Mutating an antibody Fv against ATP synthase subunit delta

The target is ATP synthase subunit delta from Atribacterota, possibly a single domain of it.

Target sequence: MRDREKVKVITPFPLTDEQKDILYSKLSRIIRGPFLLEEEIDPSLIGGVVILWGEILIDCSVKTQLERLKERILREGIPHVHGR

Starting heavy and light chains, each numbered sequentially: VH: QVQLVESGGGVVRPGRSLRLSCAASGFTFSVSRMNWVRQAPGKGLEWVAYIEDGGSTTYYRDSVKGRFTISRDDSKNTLYLQMNSLRTEDTAVYYCARGLPVHWKRGHKGYVIVVWGLGTTVTVSS VL: DIVMTQSPLSLSVTPGEPASISCRSSQSLVDGKGRSQLDWYLQKPGHSPQLLIYLASYRLSGVPDRFSGSGSGTEYTLKISRVEAEDVGVYYCMQSLNSSSTFGQGTKLEIK

Backbone model:
């Protein structure tokens, strides 16, 4: 079941009013009709933003980038360091 | 699960004070607009006040302005209503309520009350 | 303050029949962006209010599609296409155009 009118925006720190205006303006171009915004603060993201809209997940958080790097290192090893 | 639980209601005589509390859980309280709405026995709903996130901006209905103070403590996820100089017409169930921003078309304005607490009863009688 | 006037104040409906509730405001609720700042709530007996419709015509997720809202300016209507027993309660319109919100008086819906 899809909840089209609710958008959850998860950030590591509260957005400034300017940042909110920019984000919400961009979301209004994607989402047809009115939407309800639920802000959530999750410091574990470190940086970036996660957006949930129904089944759609947009994850641009630093936490996710670091987890991807961690998984790569555990699978492939640490990249070799060159003396030059 | 979003929850809002009010407390601090009671029976008091006119002219006295009460402080209502609302414990919030299941959402990020510090970035939410919060409201108090009341309902006199057998009567309709009456908006009382709201406070913006950050706590710097407050709004009150005219009949309580100067007597009631809405405040928040984000470290405790708690909303407050300090009610001074109580009158018999302040007798009501007081609801804590969470507002969410509504966005549609250019211009990011509007709030809709989406979650209500269970209410706490204030009775002002001589 | 913007005065909100509901009619009727009480409504008795046979199950399966339609119901219509009107809400009139003392001034236009349309903001500078053309949005109608009018919401509808239902308070079921013994419960806290719940949101049904926002911005005059948009149903909250989970609200049955038999509920619809319409109107603009100073006149707004909530319609229930086929009333069910669970629809019993008091319906309120609320304006949020200004910094202080106001509710209508409420319309009590009962089943005949």
């Amino acid at each position: 079941m899809r909840d089209r009118e609710k958008v959850k925006v998860i950030t590591p720190f509260p957005l400034t009013d300017e940042q909110k205006d920019i984000l919400y303006s961009k979301l209004s171009r994607i989402i047809r009709g009115p939407f309800l915004l639920e802000e959530e603060i999750d410091p574990s993201l470190i940086g970036g933003v996660v957006i949930l809209w129904g089944e759609i997940l947009i994850d641009c958080s630093v936490k996710t980038q670091l987890e991807r790097l961690k998984e790569r290192i555990l699978r492939e090893g640490i990249p070799h360091v060159h003396g030059r | 699960q979003v929850q809002l639980v009010e407390s601090g209601g009671g029976v008091v005589r006119p002219g006295r004070s009460l402080r209502l509390s609302c414990a919030a859980s299941g959402f990020t309280f510090s970035v939410s607009r919060m409201n108090w709405v009341r309902q006199a026995p057998g009567k309709g709903l009456e908006w009382v006040a709201y406070i913006e996130d950050g706590g710097s901006t407050t709004y009150y209905r005219d009949s309580v302005k100067g007597r009631f103070t809405i405040s928040r403590d984000d470290s405790k996820n708690t909303l407050y209503l300090q009610m001074n100089s109580l009158r018999t017409e302040d007798t009501a169930v007081y609801y804590c309520a969470r507002g969410l921003p509504v966005h549609w078309k250019r211009g990011h304005k509007g709030y809709v009350i989406v979650v209500w607490g269970l209410g706490t009863t204030v009775t002002v009688s001589s | 303050d913007i005065v909100m006037t509901q009619s009727p104040l009480s409504l008795s409906v046979t199950p399966g029949e339609p119901a219509s509730i009107s809400c009139r405001s003392s001034q236009s609720l349309v903001d500078g962006k053309g949005r109608s700042q009018l919401d509808w709530y239902l308070q079921k007996p013994g419960h806290s209010p719940q949101l049904l419709i926002y911005l005059a015509s948009y149903r909250l997720s989970g609200v049955p599609d038999r509920f619809s809202g319409s109107g603009s300016g100073t006149e707004y209507t909530l319609k229930i296409s086929r009333v069910e027993a669970e629809d019993v309660g008091v319906y309120y319109c609320m304006q949020s155009l200004n910094s202080s919100s106001t509710f209508g008086q409420g319309t009590k819906l009962e089943i005949k």

Every structure and effect described here is a prediction, and none rests on a binding measurement.

The starting design is the first reference. Against it, heavy V102->A and H108->G shorten side chains that touch target L36 and Y24, respectively. The modelled interaction gets far weaker. No reliable pose emerges; lost packing is a plausible cause, but the two mutations cannot be separated.

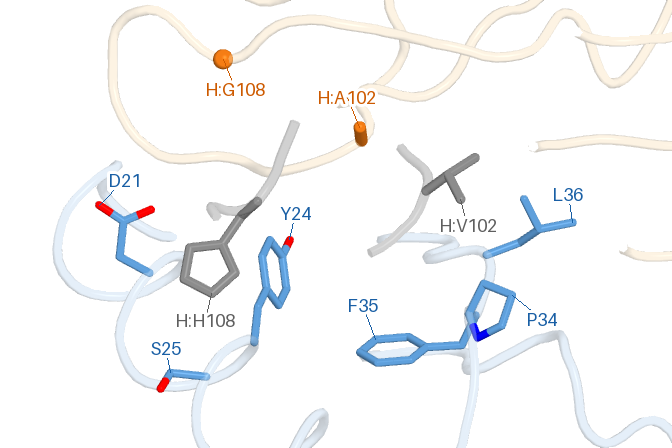
Heavy V102->A and H108->G on the reference pose near target L36 and Y24, with old side chains gray, new ones orange and target residues blue. These views use one predicted model apiece and draw its polar contacts as dashes; a bond that most other predictions lack is treated as absent in the text.

Heavy H108->G is next paired with heavy W104->Y, whose tryptophan lies against target G33 and P34. This variant is far inferior by the score. Its placement is uncertain, so contacts offer no explanation.

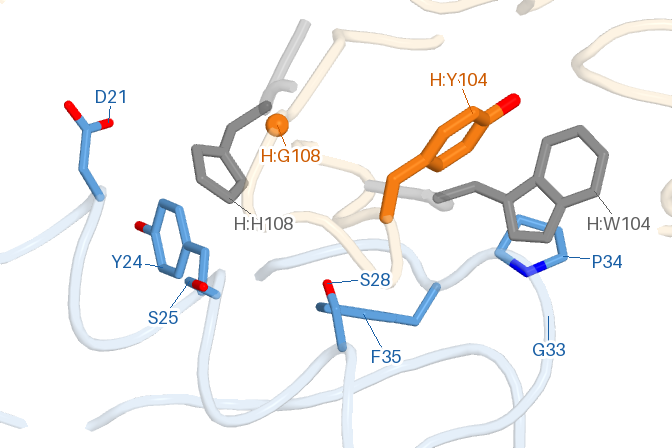
Heavy W104->Y and H108->G on the reference pose, near target P34 and Y24.

Heavy L100->G removes a side chain resting on target E38, while heavy V102->T puts a hydroxyl beside target L36. The result is a much weaker modelled interaction, with no dependable pose. A more flexible loop or a polar group against leucine could be responsible.

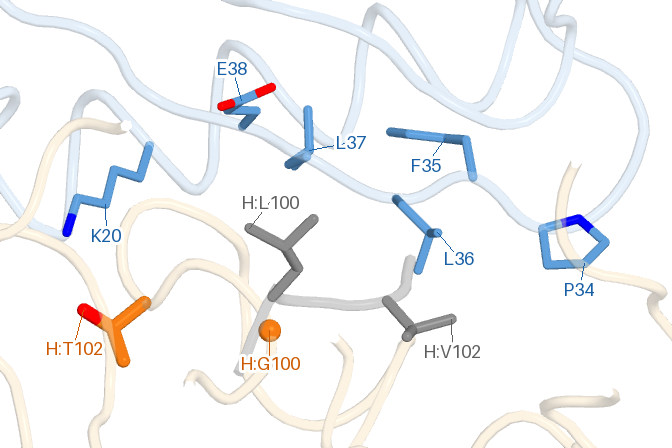
Heavy L100->G and V102->T on the reference pose, near target E38 and L36.

Heavy H108->S replaces the ring touching target Y24, and light S99->N alters a residue with no stable target contact. By the score the variant is about level, and the reference stays. Neither new residue holds a contact, which suggests that the histidine's packing is dispensable.

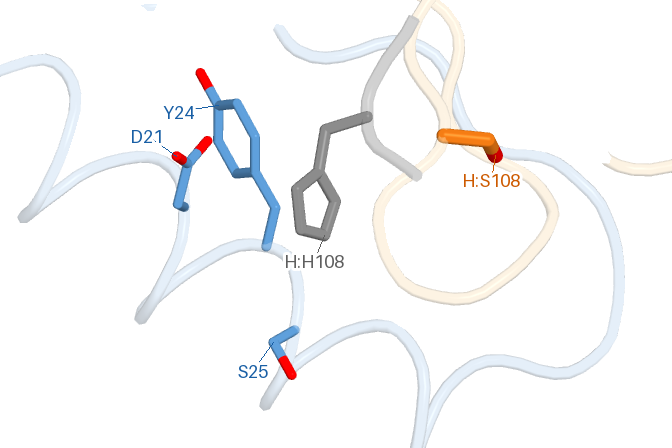
Heavy H108->S near target D21, Y24 and S25.

Light Y58->V changes a tyrosine that sits against target P34. The modelled interaction weakens sharply, and the pose becomes uncertain. Aromatic faces pack well on proline rings, and valine probably cannot supply the same surface.

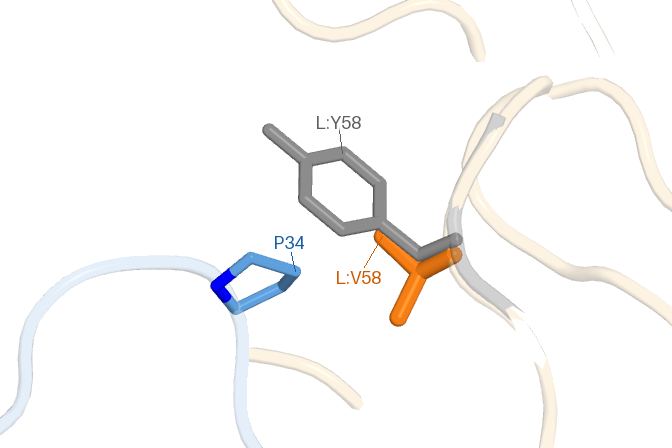
Light Y58->V on the reference pose, beside target P34.

Heavy V102->A, beside target L36, now comes with heavy H103->Q. The histidine touches target Y24 and F35 and shares a backbone hydrogen bond with F35. By the score, this pair is far inferior. No trustworthy pose results, though either mutation might thin the packing along the target's strand.

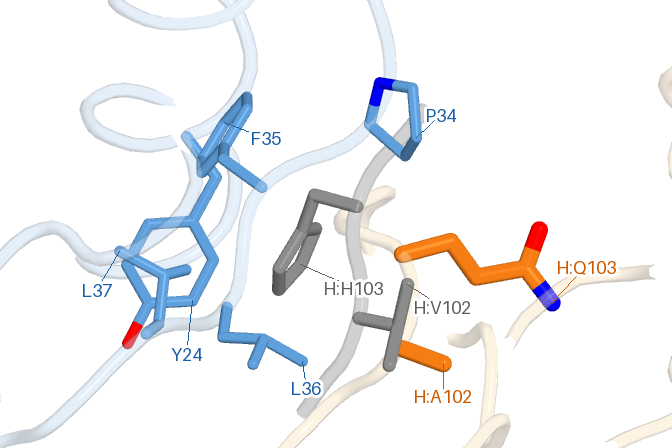
Heavy V102->A and H103->Q on the reference pose, near target Y24, F35 and L36.

Light L60->R replaces a leucine that only grazes target E5 and L36. The modelled interaction gets stronger, and this variant becomes the reference. The arginine lies against E5 and forms a salt bridge with it. Light Y54 trades packing on E5 for a hydrogen bond, and light S61 gains packing there. A long, positive side chain seems to suit this acidic spot.

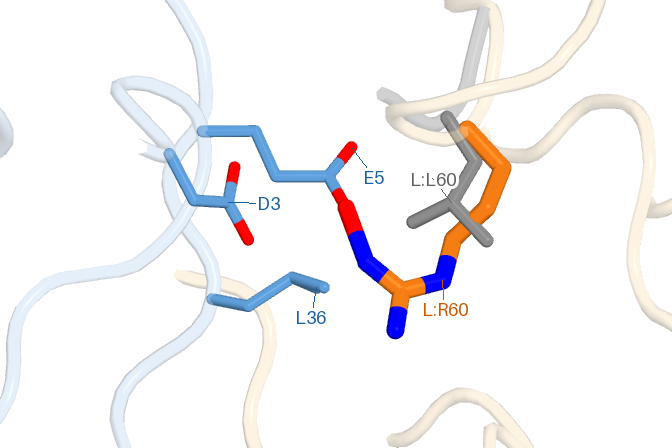
Light L60->R near target D3, E5 and L36.

Light Y54->R and Y58->V replace two rings on target P34; Y54 also touches target L36 and hydrogen-bonds to E5. The variant proves far inferior by the score and cannot be placed reliably. Y58->V was already damaging alone, so the arginine's share is unknown.

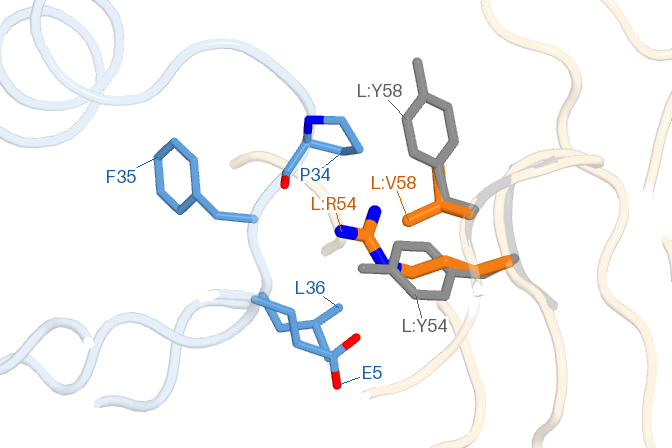
Light Y54->R and Y58->V on the reference pose, near target E5, P34 and L36.

Heavy K109->R exchanges a lysine that has no lasting target contact. The modelled interaction is essentially unchanged, and the mutation is not kept. The arginine reaches target Y24, and light Y54 regains packing on target E5, but repulsion between the arginine and nearby target K20 may offset these gains.

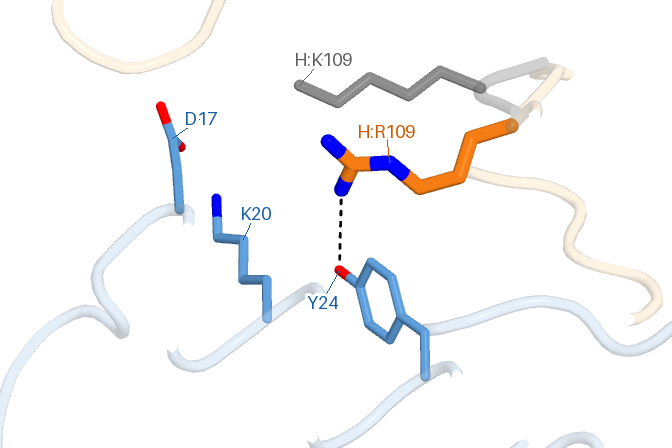
Heavy K109->R near target D17, K20 and Y24.

Heavy P101->I and H103->I alter residues whose backbones hydrogen-bond to those of target L37 and F35. The proline also touches L37; the histidine touches target Y24 and F35 and, in this reference, hydrogen-bonds to target S28. The pair is superior by the score and is carried forward.

Both isoleucines preserve the backbone bonds and packing partners, and the backbone of heavy G107 now bonds to target S28. Heavy L100 moves from target E38 to L36, heavy R98 loses its packing on E38, and light Y54 settles against target E5. Branched nonpolar residues favor extended backbones and may suit this strand pairing, though neither mutation can be credited alone.

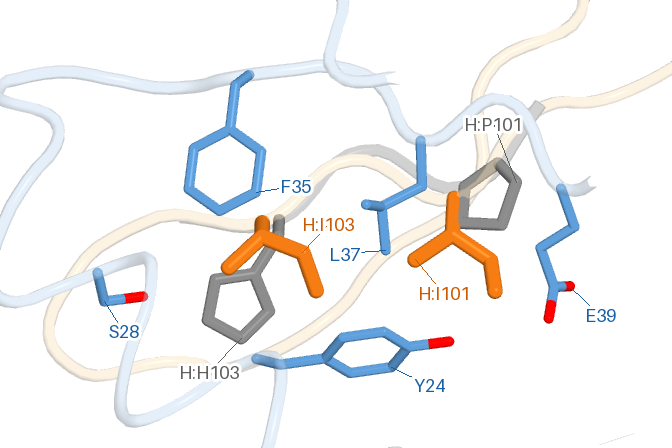
Heavy P101->I and H103->I near target Y24, F35 and L37.

Heavy W104->Y and K109->R are combined next, where the tryptophan contacts target G33 and P34 and the lysine just brushes target Y24. The modelled interaction becomes much weaker. With no convincing pose, the cause stays open.

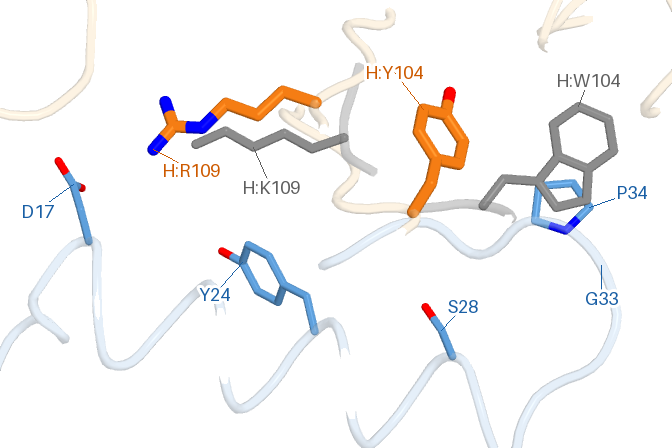
Heavy W104->Y and K109->R on the reference pose, near target Y24, G33 and P34.

Heavy I103->D puts an acid where isoleucine meets target Y24 and F35, and heavy G107->L enlarges the glycine bonded to target S28. This variant is far inferior by the score, and its pose is unresolved. Burying a charge against aromatic rings is probably costly, and leucine may also distort the loop.

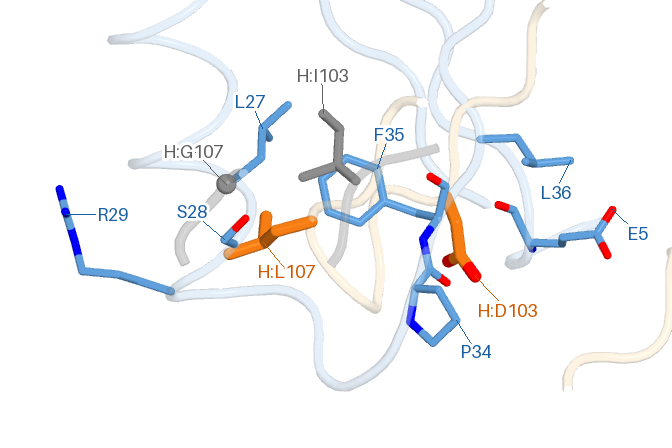
Heavy I103->D and G107->L on the reference pose, near target S28 and F35.

Heavy I101->R and V102->I change the partners of target L37 and L36. The modelled interaction holds about steady, leaving the reference in place. Both positions keep their contacts, although heavy G107 loses its bond to target S28. Position 101 may be tolerant because its hydrogen bond uses the backbone and arginine's long stem can still pack.

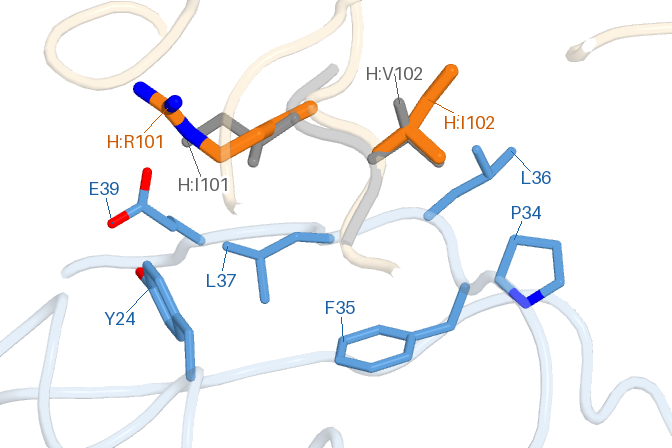
Heavy I101->R and V102->I near target L36 and L37.

Heavy V102->I, at target L36, is then joined to heavy I103->M, at target Y24 and F35. A far weaker modelled interaction follows, without a reliable pose. Since V102->I was tolerated in the previous variant, suspicion falls on the flexible methionine or on the combination.

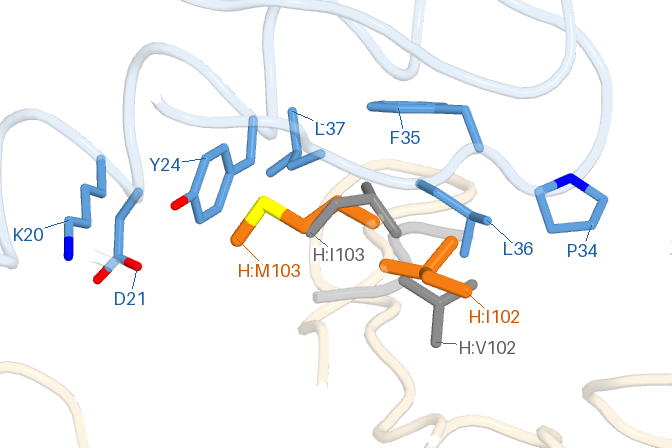
Heavy V102->I and I103->M on the reference pose, near target Y24, F35 and L36.

Heavy I103->E brings a charge to target Y24 and F35, while light Y54->A removes a ring contacting target E5, P34 and L36. By the score the variant is greatly inferior. Its binding position is uncertain, and either the charge or the missing ring could account for the loss.

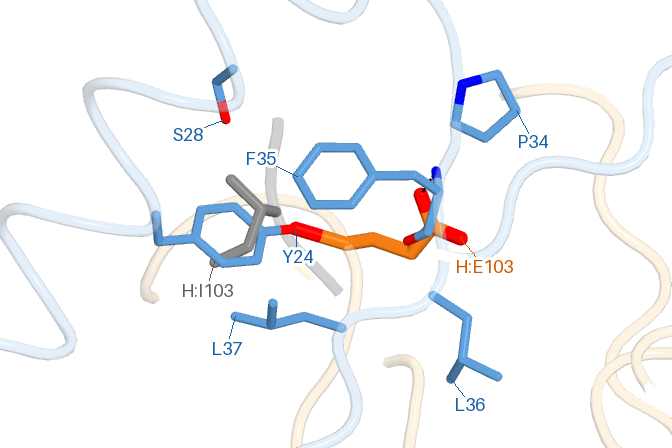
Heavy I103->E near target Y24 and F35.

Heavy F27->D and L100->D replace residues that skim target E38 and rest on target L36, respectively. The modelled interaction gets far weaker, and the pose shifts. Heavy D27 only grazes target E40, and heavy D100 holds no contact. Heavy R98 loses its salt bridge to target E38, while heavy T28 and V31 lose packing on target I41 and E39. Repulsion from the target's run of glutamates is a likely contributor.

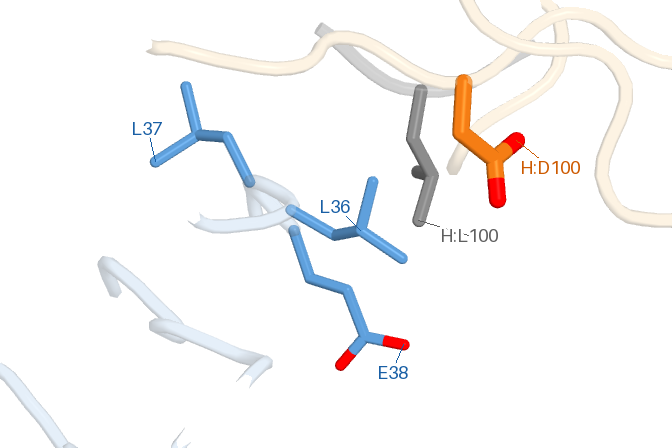
Heavy L100->D near target L36, L37 and E38.

Heavy W104->Y is now made alone, changing the ring on target G33 and P34. It is far inferior by the score and yields no dependable pose. In this sequence background, the larger ring may help to seat the loop.

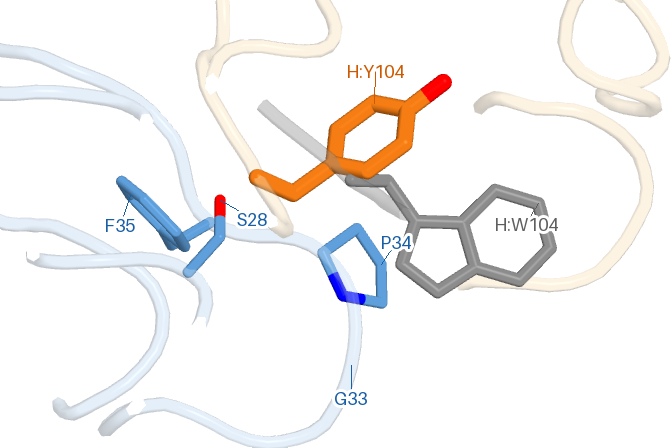
Heavy W104->Y on the reference pose, near target G33 and P34.

The same heavy W104->Y, at target G33 and P34, is paired with heavy E52->D, which shortens an acid lacking any stable target contact. The modelled interaction gets stronger, making this variant the reference. Heavy Y104 touches only P34, light Y54 loses its P34 contact, and heavy D52 stays off the target. Heavy R33 gains a salt bridge to target E39, though it also nears the like-charged target K20.

Because W104->Y alone was harmful, E52->D makes the difference here. It may reposition heavy R33, but the contacts do not show how, and it is never tested by itself.

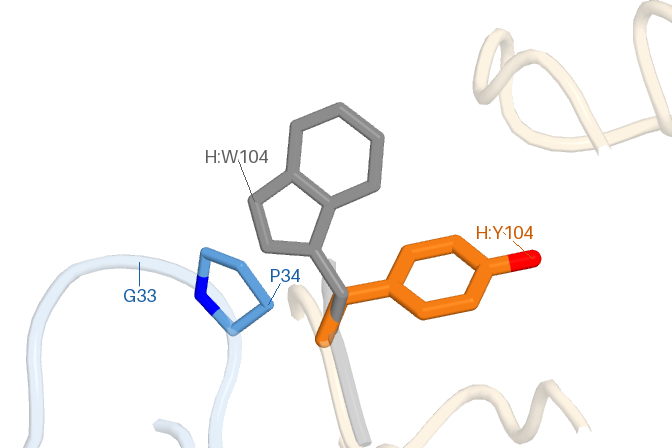
Heavy W104->Y beside target G33 and P34.

This last variant is the best overall, carrying light L60->R and heavy E52->D, P101->I, H103->I and W104->Y. It is far superior to the start by the score, and its interface is predicted with moderate confidence.

Final sequences: VH: QVQLVESGGGVVRPGRSLRLSCAASGFTFSVSRMNWVRQAPGKGLEWVAYIDDGGSTTYYRDSVKGRFTISRDDSKNTLYLQMNSLRTEDTAVYYCARGLIVIYKRGHKGYVIVVWGLGTTVTVSS VL: DIVMTQSPLSLSVTPGEPASISCRSSQSLVDGKGRSQLDWYLQKPGHSPQLLIYLASYRRSGVPDRFSGSGSGTEYTLKISRVEAEDVGVYYCMQSLNSSSTFGQGTKLEIK

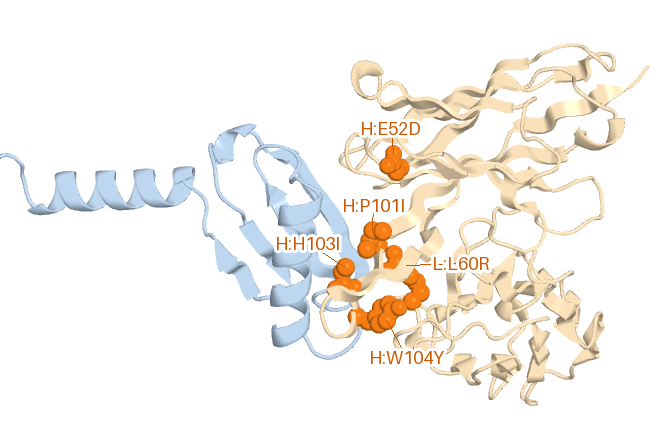
The final complex, with the target pale blue, the binder pale orange and side chains that differ from the start as orange spheres.

The predictions favor a heavy-chain loop that pairs with the target's strand, using the backbones of positions 101 and 103 to bond to target L37 and F35. Heavy 101 accepts varied side chains. Heavy 103 does best with isoleucine against target Y24 and F35, and heavy 100 and 102 suit aliphatic residues at target L36. Target P34 calls for aromatic cover from light Y58 and heavy 104, where tyrosine is favored only alongside heavy D52.

Around this core, the predictions favor complementary charges: light R60 at target E5, supported by light Y54 and S61, and heavy R98 and R33 at target E38 and E39. The final model also pairs heavy D53 with target K20 and heavy K109 with target D21, while heavy T28 and V31 cover target I41. The changes to avoid, judging mostly from paired mutations, are acids at heavy 100 or 103, smaller or polar residues at heavy 102, and loss of the light-chain tyrosines at 54 and 58.